# A nanobody against a Mucilaginibacter phage abortive infection protein

The surface covered by this nanobody lay on a phage abortive infection protein from Mucilaginibacter. It comprised a helix bearing glutamine, arginine, leucine and tyrosine side chains, a hydrophobic patch beside an acidic loop, and an edge near the C-terminus.

Target sequence: MESNQIAWLTSLAGLAGALLTQLMTGLFSYVNDRRKQQLDLQKDYRNKRTEIGENFYFMNGELMAMIKKNIAYWHTRLDYRSDAALNFLRQEMDRLDAYQTKLHNENWKYNLIGIYFDTPYDFGEMLEDNKRSHELYLKVLDQSDIIRRTLPQERDDLYPEYQAALKRLCEHYQLIYEKMGTNMKAVKSALVAGFEL

Starting nanobody: QVQLVETGGGLVQPGGSLRLSCTASGFTVSSYVMNWVRQAPGKGLEWLSGINHKSGFIYYVDSVKGRFTISRDNAKNTLYLQMNSLQPDDTAVYFCARIQFIPGKGGDAEIYWGQGTQVTVSS

Predicted structure:
């Protein structure tokens, strides 16, 4: 081989080596960048999941306590036929309905629970049950208003329908309370397991 | 093998619209919680929208609510993000992600995601 041919072949080998090195460097950089993105994605997810789970645990627990308290009020006053009982029960129903409506409409972290946790009582079911709660609440209010507009000596015949409406509302909220309890257990277990990892 | 491929990105003027597609293979989209996530240049990850597999419940973060719409087509095994009223702040790489809850491990999930599609909003 002539010395010019040897020098030219040596230059081609050097260029090929440089191209291979550049390709390997690019591949390593791509793999490292992708791995870092995956780790960042998992870390961000875990952080948001913990935040969402803790918010749900507190807010769902607070709503459950309000529901349980209201069930007790309705149960102990079901047979009362006084304006004081009507007013008290109305005020407590109004507070519960307003809180539930505000939580559902305004607390986006509460609404995200089904995205971050596998909850037995799905958010779609919660929405349908909340609509039913409001319908039953309005029926109780309607019966309470009829009684209040009626002469006191004529009210006794109206109480059975009011009491039946109140009992239906109570039974509905008892079912909701039990279903919300299954979600509390699921979220608590998931949060505890996350700390052990 | 699980694979997610995002398409539909591109260059668009402010106020324009794009529809992103996420075609899945190796699993059925309707069986998992699916999300759209974006990463703007030099910024962290932002979880934008998701759809729950049980009830089909959908969420959006406030910054995209009313402008973006998540949906899925079970026949095509594809997740979509319709993006309307796009602004320069929407410029990012967009990813779809599948969340798989780990049974018996309550606290963990596996996240599968694609390579992303670039969306650029500029005049």
């Amino acid at each position: 081989m002539e010395s010019n041919q040897i020098a030219w072949l040596t230059s081609l080998a050097g260029l090929a080596g440089a191209l291979l090195t550049q390709l390997m460097t690019g591949l390593f950089s791509y793999v490292n960048d992708r791995r870092k993105q995956q780790l960042d994605l998992q870390k961000d997810y875990r952080n948001k999941r913990t935040e969402i789970g803790e918010n749900f645990y507190f807010m769902n627990g607070e709503l459950m306590a309000m529901i349980k308290k209201n069930i007790a009020y309705w149960h102990t006053r079901l047979d009362y036929r006084s304006d004081a009982a009507l007013n008290f029960l109305r005020q407590e129903m109004d507070r519960l309905d307003a809180y539930q409506t505000k939580l559902h409409n305004e607390n986006w972290k509460y609404n995200l629970i089904g995205i971050y946790f596998d909850t037995p009582y799905d958010f779609g079911e919660m929405l349908e049950d909340n609509k039913r709660s409001h319908e039953l609440y309005l029926k109780v209010l309607d019966q309470s208003d009829i009684i209040r507009r009626t002469l006191p000596q004529e009210r006794d015949d109206l109480y059975p329908e009011y009491q039946a409406a109140l009992k239906r509302l109570c039974e509905h909220y008892q079912l909701i309370y039990e279903k919300m309890g299954t979600n509390m257990k699921a979220v608590k277990s998931a949060l505890v397991a996350g700390f052990e990892l | 093998q699980v694979q997610l491929v995002e398409t539909g990105g591109g260059l668009v003027q402010p106020g324009g619209s794009l529809r992103l597609s996420c075609t899945a293979s190796g699993f059925t989209v309707s069986s998992y919680v699916m999300n759209w996530v974006r990463q703007a240049p030099g910024k962290g990850l932002e979880w934008l929208s998701g759809i729950n597999h049980k009830s089909g419940f959908i969420y959006y973060v406030d910054s995209v609510k009313g402008r973006f719409t998540i949906s899925r087509d079970n026949a095509k095994n594809t997740l979509y993000l319709q993006m309307n009223s796009l602004q320069p702040d929407d410029t990012a790489v967009y990813f779809c992600a599948r969340i798989q809850f780990i049974p018996g491990k309550g606290g963990d999930a596996e996240i599968y995601w694609g390579q992303g599609t670039q969306v650029t909003v500029s005049s």

All structures and changes in binding described here came from computation, and none was measured. Residues are numbered sequentially along each chain, without an antibody numbering scheme. Each variant was built on and compared with the baseline, meaning the best design up to that point.

## The CDR loops and the acidic loop

With p.Phe101Lys + p.Gly106Phe, the binder was predicted to grip the target worse. In CDR3, Phe101 had rested against target Tyr116, Phe117 and Asp118, while Gly106 had only grazed target Arg49, Ala190 and Ala193. The variant could not be placed reliably on the target. Loss of aromatic packing was a plausible cause, but its effect could not be separated from that of the new bulk at position 106.

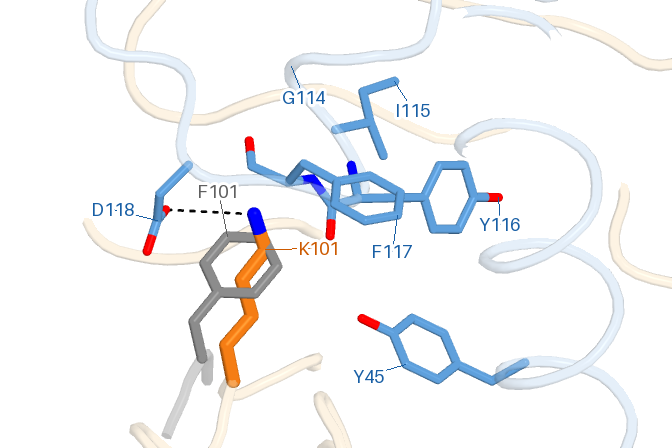
The p.Phe101Lys site near target Tyr116, Phe117 and Asp118, with the old side chain in gray, the new one in orange and target residues in blue. Only one of the repeated predictions is pictured each time, with dashes for its possible hydrogen bonds; the text counts only contacts that most of the models share.

For p.Val29Phe + p.Ser55Asn, the computed result was a large loss of binding relative to the baseline. Val29 in CDR1 had made no persistent contact, whereas Ser55 in CDR2 had hydrogen-bonded to target Asp122. No dependable pose emerged. Asparagine may have disrupted that bond, or phenylalanine may have reshaped CDR1.

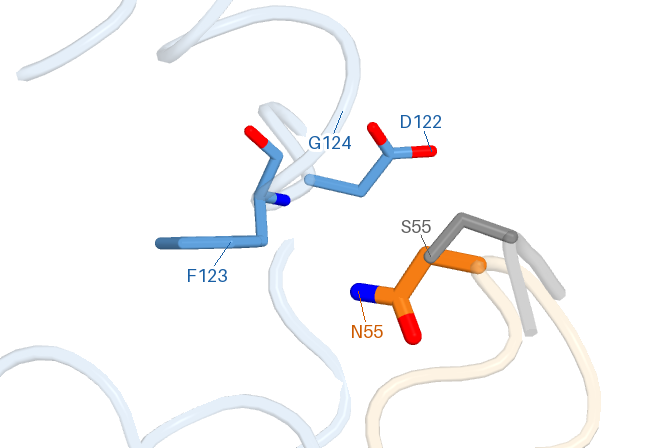
The p.Ser55Asn site with target Asp122, Phe123 and Gly124.

Given p.Gly106Tyr, the variant was expected to roughly equal the baseline in binding. Like the glycine before it, this CDR3 tyrosine only brushed the target, now at Ala193 and Gly194. The rim apparently had room for a ring but offered it little to pack against, and the substitution was not kept.

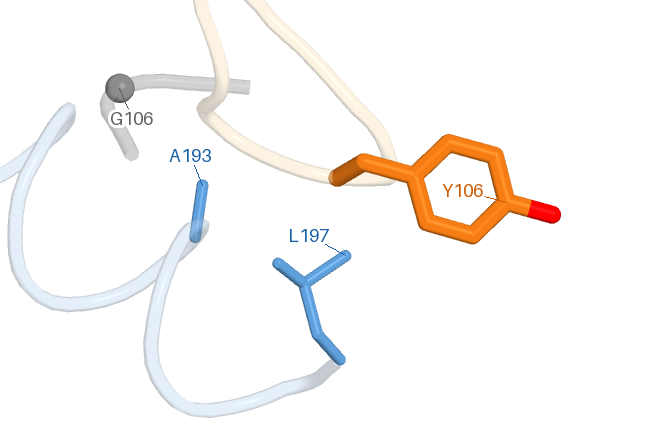
The p.Gly106Tyr site with target Ala193 and Leu197, the old binder superposed on the new pose.

The binder was next changed by p.Lys54Ser, and predicted binding was impaired. Lys54 in CDR2 had formed a salt bridge with target Asp118 and a hydrogen bond to the backbone of target Thr119. The variant's pose was uncertain, but serine lacks both the charge and the reach of lysine, which suggested that these links to the acidic loop mattered.

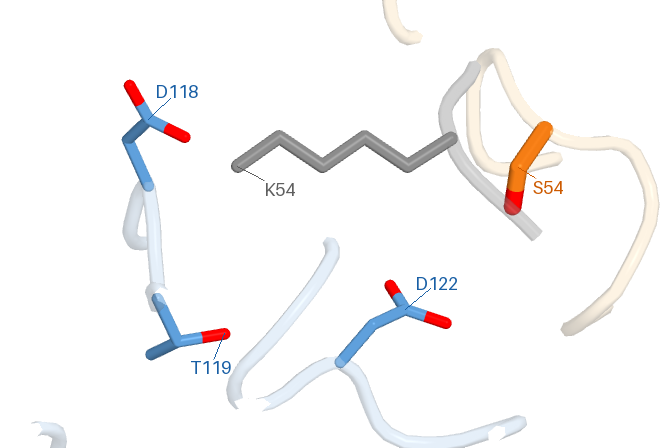
The p.Lys54Ser site with target Asp118, Thr119 and Asp122, the variant superposed on the earlier pose.

The substitution p.Phe101Met was modelled as unfavorable for binding. It removed the CDR3 ring that had lain against target Tyr116, Phe117 and Asp118, and no trustworthy complex was obtained. Because methionine is also nonpolar, hydrophobicity alone seemed insufficient here. A flat, rigid ring probably fitted better than a flexible chain.

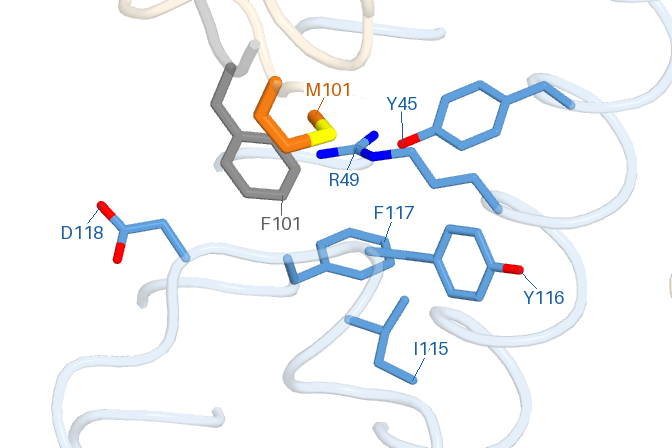
The p.Phe101Met site with target Tyr45, Arg49 and Ile115 through Asp118.

Against the target, p.Phe57Met + p.Gly107Ala made for a worse predicted binder. Phe57 in CDR2 had packed against target Asn111 and Phe123, and the backbone of Gly107 in CDR3 had hydrogen-bonded to target Arg49. The variant had no well-defined placement. Methionine may have packed less well, or alanine may have disfavored a backbone shape open to glycine.

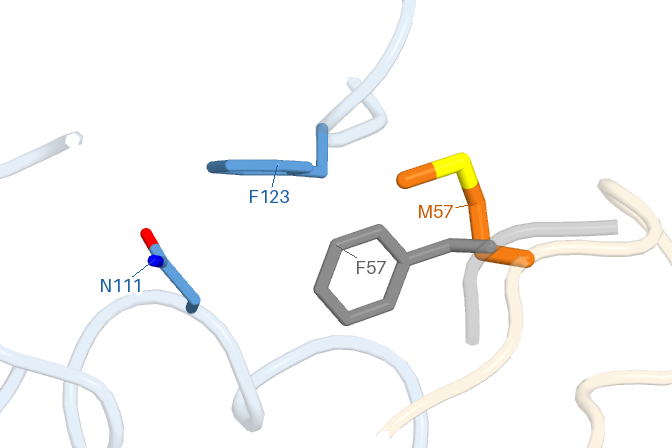
The p.Phe57Met site with target Asn111 and Phe123.

## The hydrophobic patch and the helix face

With p.Gly50Arg, the modelled grip on the target was far worse. Gly50, at the base of CDR2, had been in glancing contact with target Ile115. No reliable pose showed where the arginine went, but a long, charged side chain was probably hard to accommodate so close to a nonpolar patch.

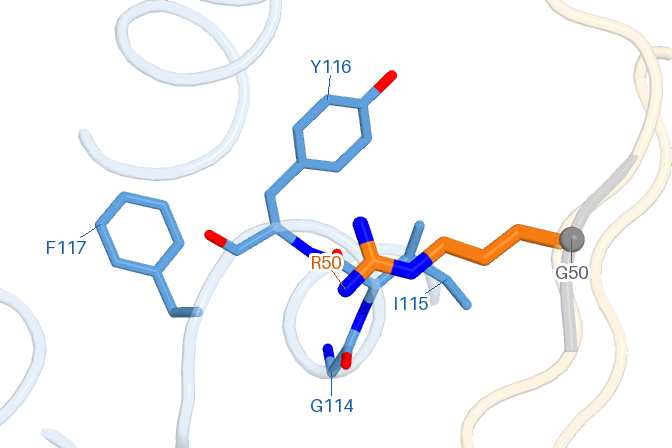
The p.Gly50Arg site with target Gly114 through Phe117, the variant superposed on the earlier pose.

For p.Lys54His + p.Ile111Trp, the prediction was a large loss of binding, with no settled pose. Binder Lys54 had engaged target Asp118 and Thr119. Ile111 in CDR3 had nestled against target Leu41, Gln42 and Tyr45, with a backbone hydrogen bond to target Gln38. Histidine, shorter and mostly neutral, was unlikely to preserve the salt bridge, and tryptophan may have crowded the helix, although their shares of the loss were unknown.

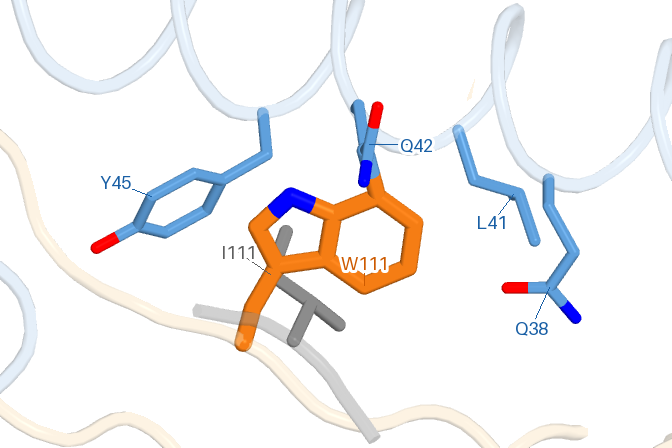
The p.Ile111Trp site with target Gln38, Leu41, Gln42 and Tyr45.

Given p.Pro103Lys, the variant was expected to surpass the baseline in binding, and it replaced the starting design as the baseline. Neither proline nor lysine at this CDR3 position touched the target consistently, so the contacts did not explain the gain. A freer loop backbone or a longer-range attraction to the acidic loop remained possibilities.

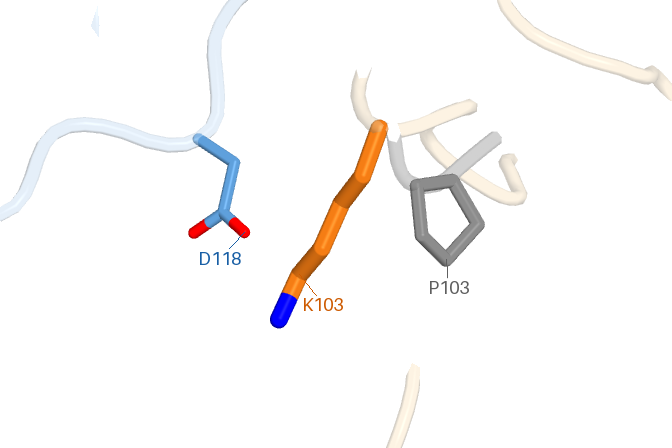
The p.Pro103Lys site with target Asp118.

The binder was then changed by p.Ala109Val, and computed binding was enhanced. Ala109 in CDR3 had leaned on target Tyr45 and made a backbone hydrogen bond to target Gln42. Valine kept both and extended the packing to target Gln42 and Arg46, suggesting that its compact branch filled space along the helix.

Contacts also shifted elsewhere. Binder Trp47 left target Leu41, Asp44 and Tyr45 and met target Leu112, while binder Leu45 and Phe101 gained packing with target Gln37 and Arg49, respectively. Val109 was carried forward alongside Lys103.

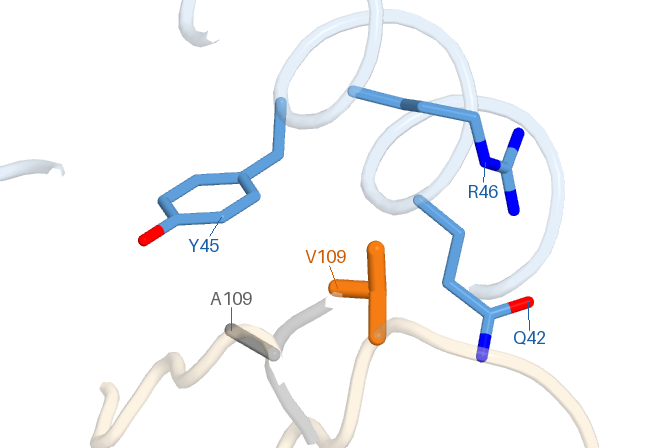
The p.Ala109Val site with target Gln42, Tyr45 and Arg46, the old binder superposed on the new pose.

The pair p.Gly50Tyr + p.Val109His was predicted to be strongly unfavorable for binding. Binder Gly50 had skimmed target Ile115, and binder Val109 had fitted against target Gln42, Tyr45 and Arg46. The new complex could not be modelled with confidence. As with arginine earlier, crowding at position 50 was plausible, but the larger, more polar histidine could also have spoiled the fit on the helix.

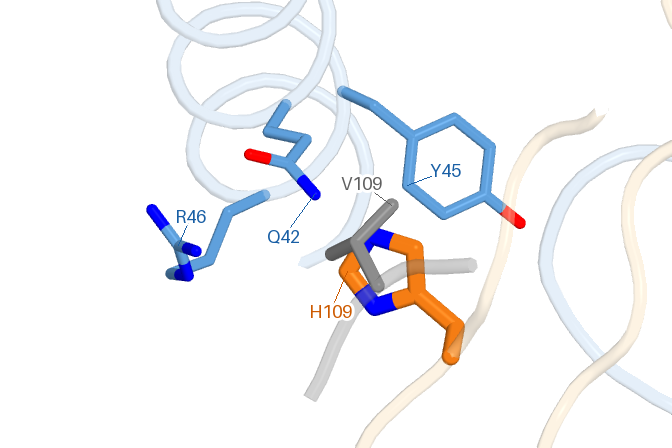
The p.Val109His site with target Gln42, Tyr45 and Arg46, the variant superposed on the earlier pose.

Against the target, p.Phe101Asp made for a far worse predicted binder, whose position was left unresolved. In this baseline, the CDR3 ring had lain against target Arg49 and Gly194. Although aspartate can pair with arginine, the result suggested that a short, charged group could not replace the broad packing surface of phenylalanine.

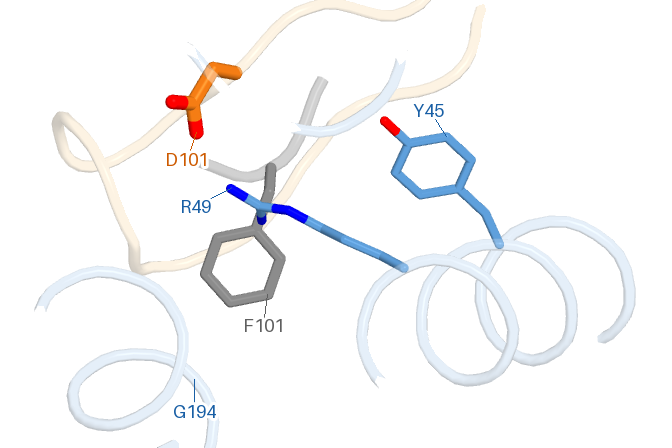
The p.Phe101Asp site with target Tyr45, Arg49 and Gly194.

## The CDR2 flank and the base of CDR3

With p.Ser55Lys + p.Phe57Ser, the binder was predicted to grip the target about as well as before. In CDR2, Ser57 gave up the ring's packing against target Phe123 and Leu127 but took over the hydrogen bond to target Asp122 from position 55. Lys55 packed against target Glu125 and formed a salt bridge with it, and binder Tyr59 gained contact with target Gly114. The new interactions appeared to offset the lost ones, and the baseline was retained.

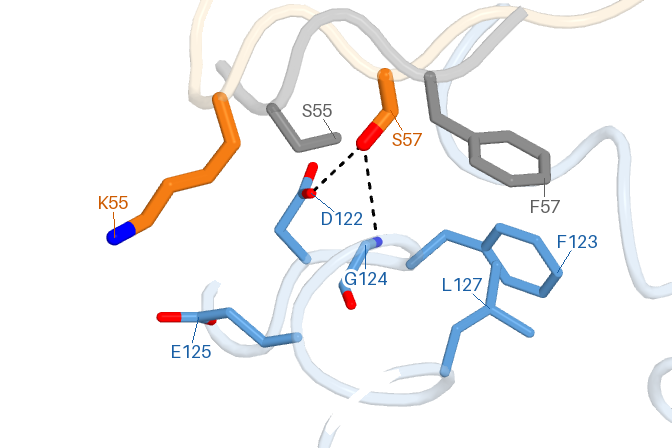
The p.Ser55Lys + p.Phe57Ser sites with target Asp122, Phe123, Glu125 and Leu127.

For p.Ile58Thr + p.Gln100Arg, the computed result was a gain in binding, and both substitutions entered the baseline. Position 58 in CDR2 had no lasting target contact before or after, and position 100 in CDR3 only grazed target Tyr45 in either form. The contacts offered no explanation, and neither substitution could be credited alone.

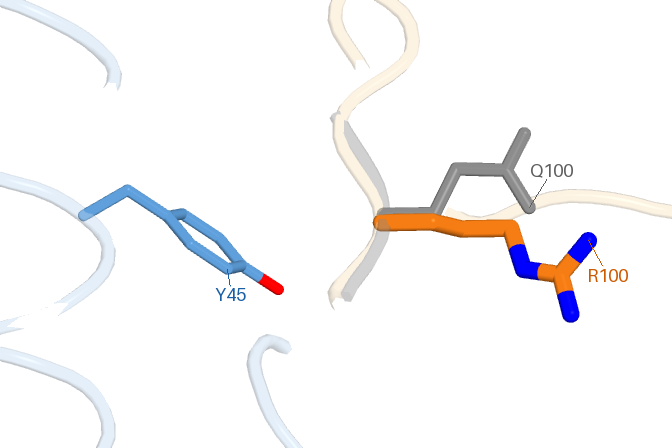
The p.Gln100Arg site with target Tyr45.

Given p.Tyr59Gln, binding was expected to be about equal to that of the baseline. Tyr59 in CDR2 had covered target Asn111, Leu112 and Ile115, whereas glutamine reached only Leu112. Binder Trp47 also lost target Ile115, and binder Asn52 switched its hydrogen bond from the backbone of target Gly114 to target Asp122. Meanwhile, binder Phe57 picked up target Asn111, and binder Gly106 formed a backbone-to-backbone hydrogen bond with target Glu196. These adjustments may have compensated for the missing ring, but the variant was not adopted.

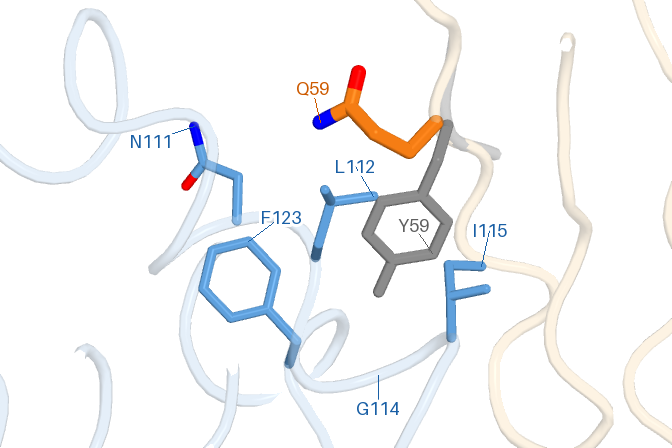
The p.Tyr59Gln site with target Asn111, Leu112 and Ile115.

The binder was changed by p.Ser55Tyr, and modelled binding was impaired. The CDR2 tyrosine exchanged serine's hydrogen bond to target Asp122 for packing against target Asp122, Gly124 and Glu125. Neighboring binder Lys54 lost its bonds to target Asp118 and Thr119, and binder Trp47 parted from target Ile115. The ring seemed to gain its contacts at the expense of more valuable ones, so the baseline stood.

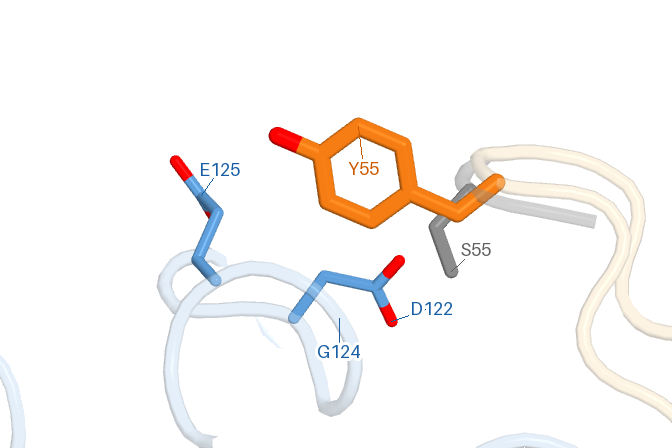
The p.Ser55Tyr site with target Asp122, Gly124 and Glu125.

## The whole interface

The best design carried p.Ile58Thr + p.Gln100Arg + p.Pro103Lys + p.Ala109Val. It was predicted to bind far better than the starting nanobody, with moderate confidence in the modelled interface.

Final nanobody: QVQLVETGGGLVQPGGSLRLSCTASGFTVSSYVMNWVRQAPGKGLEWLSGINHKSGFTYYVDSVKGRFTISRDNAKNTLYLQMNSLQPDDTAVYFCARIRFIKGKGGDVEIYWGQGTQVTVSS

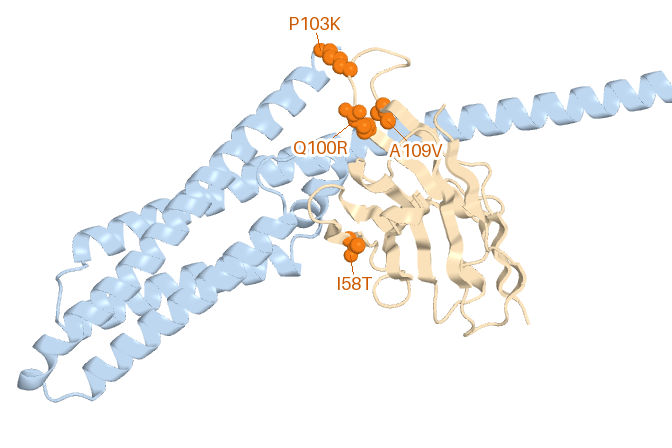
The final complex, with the target in pale blue, the binder in pale orange and side chains that differ from the start as orange spheres.

Along the target helix, the predictions favored compact hydrophobic packing, with valine preferred to alanine at binder position 109 against target Gln42, Tyr45 and Arg46. Binder Ile99, Ile111 and framework Trp113 also lined this helix, and binder Asp108 paired with target Arg46, although none of these was varied alone. Phenylalanine was preferred at binder position 101, where every variant that replaced it fared worse.

At the acidic loop, the predictions favored a long, positive side chain at binder position 54 and a small hydrogen-bond donor for target Asp122, supplied by serine at position 55 or 57. Binder Phe57 and Tyr59 covered the adjoining nonpolar surface, but each could be replaced in a variant where other contacts formed. Gains also came from positions with little direct contact, namely Lys103 and the Thr58 and Arg100 pair. The changes to avoid, according to the predictions, were bulk at binder position 50, tyrosine at position 55, and removal of the Lys54 charge or the Phe101 ring.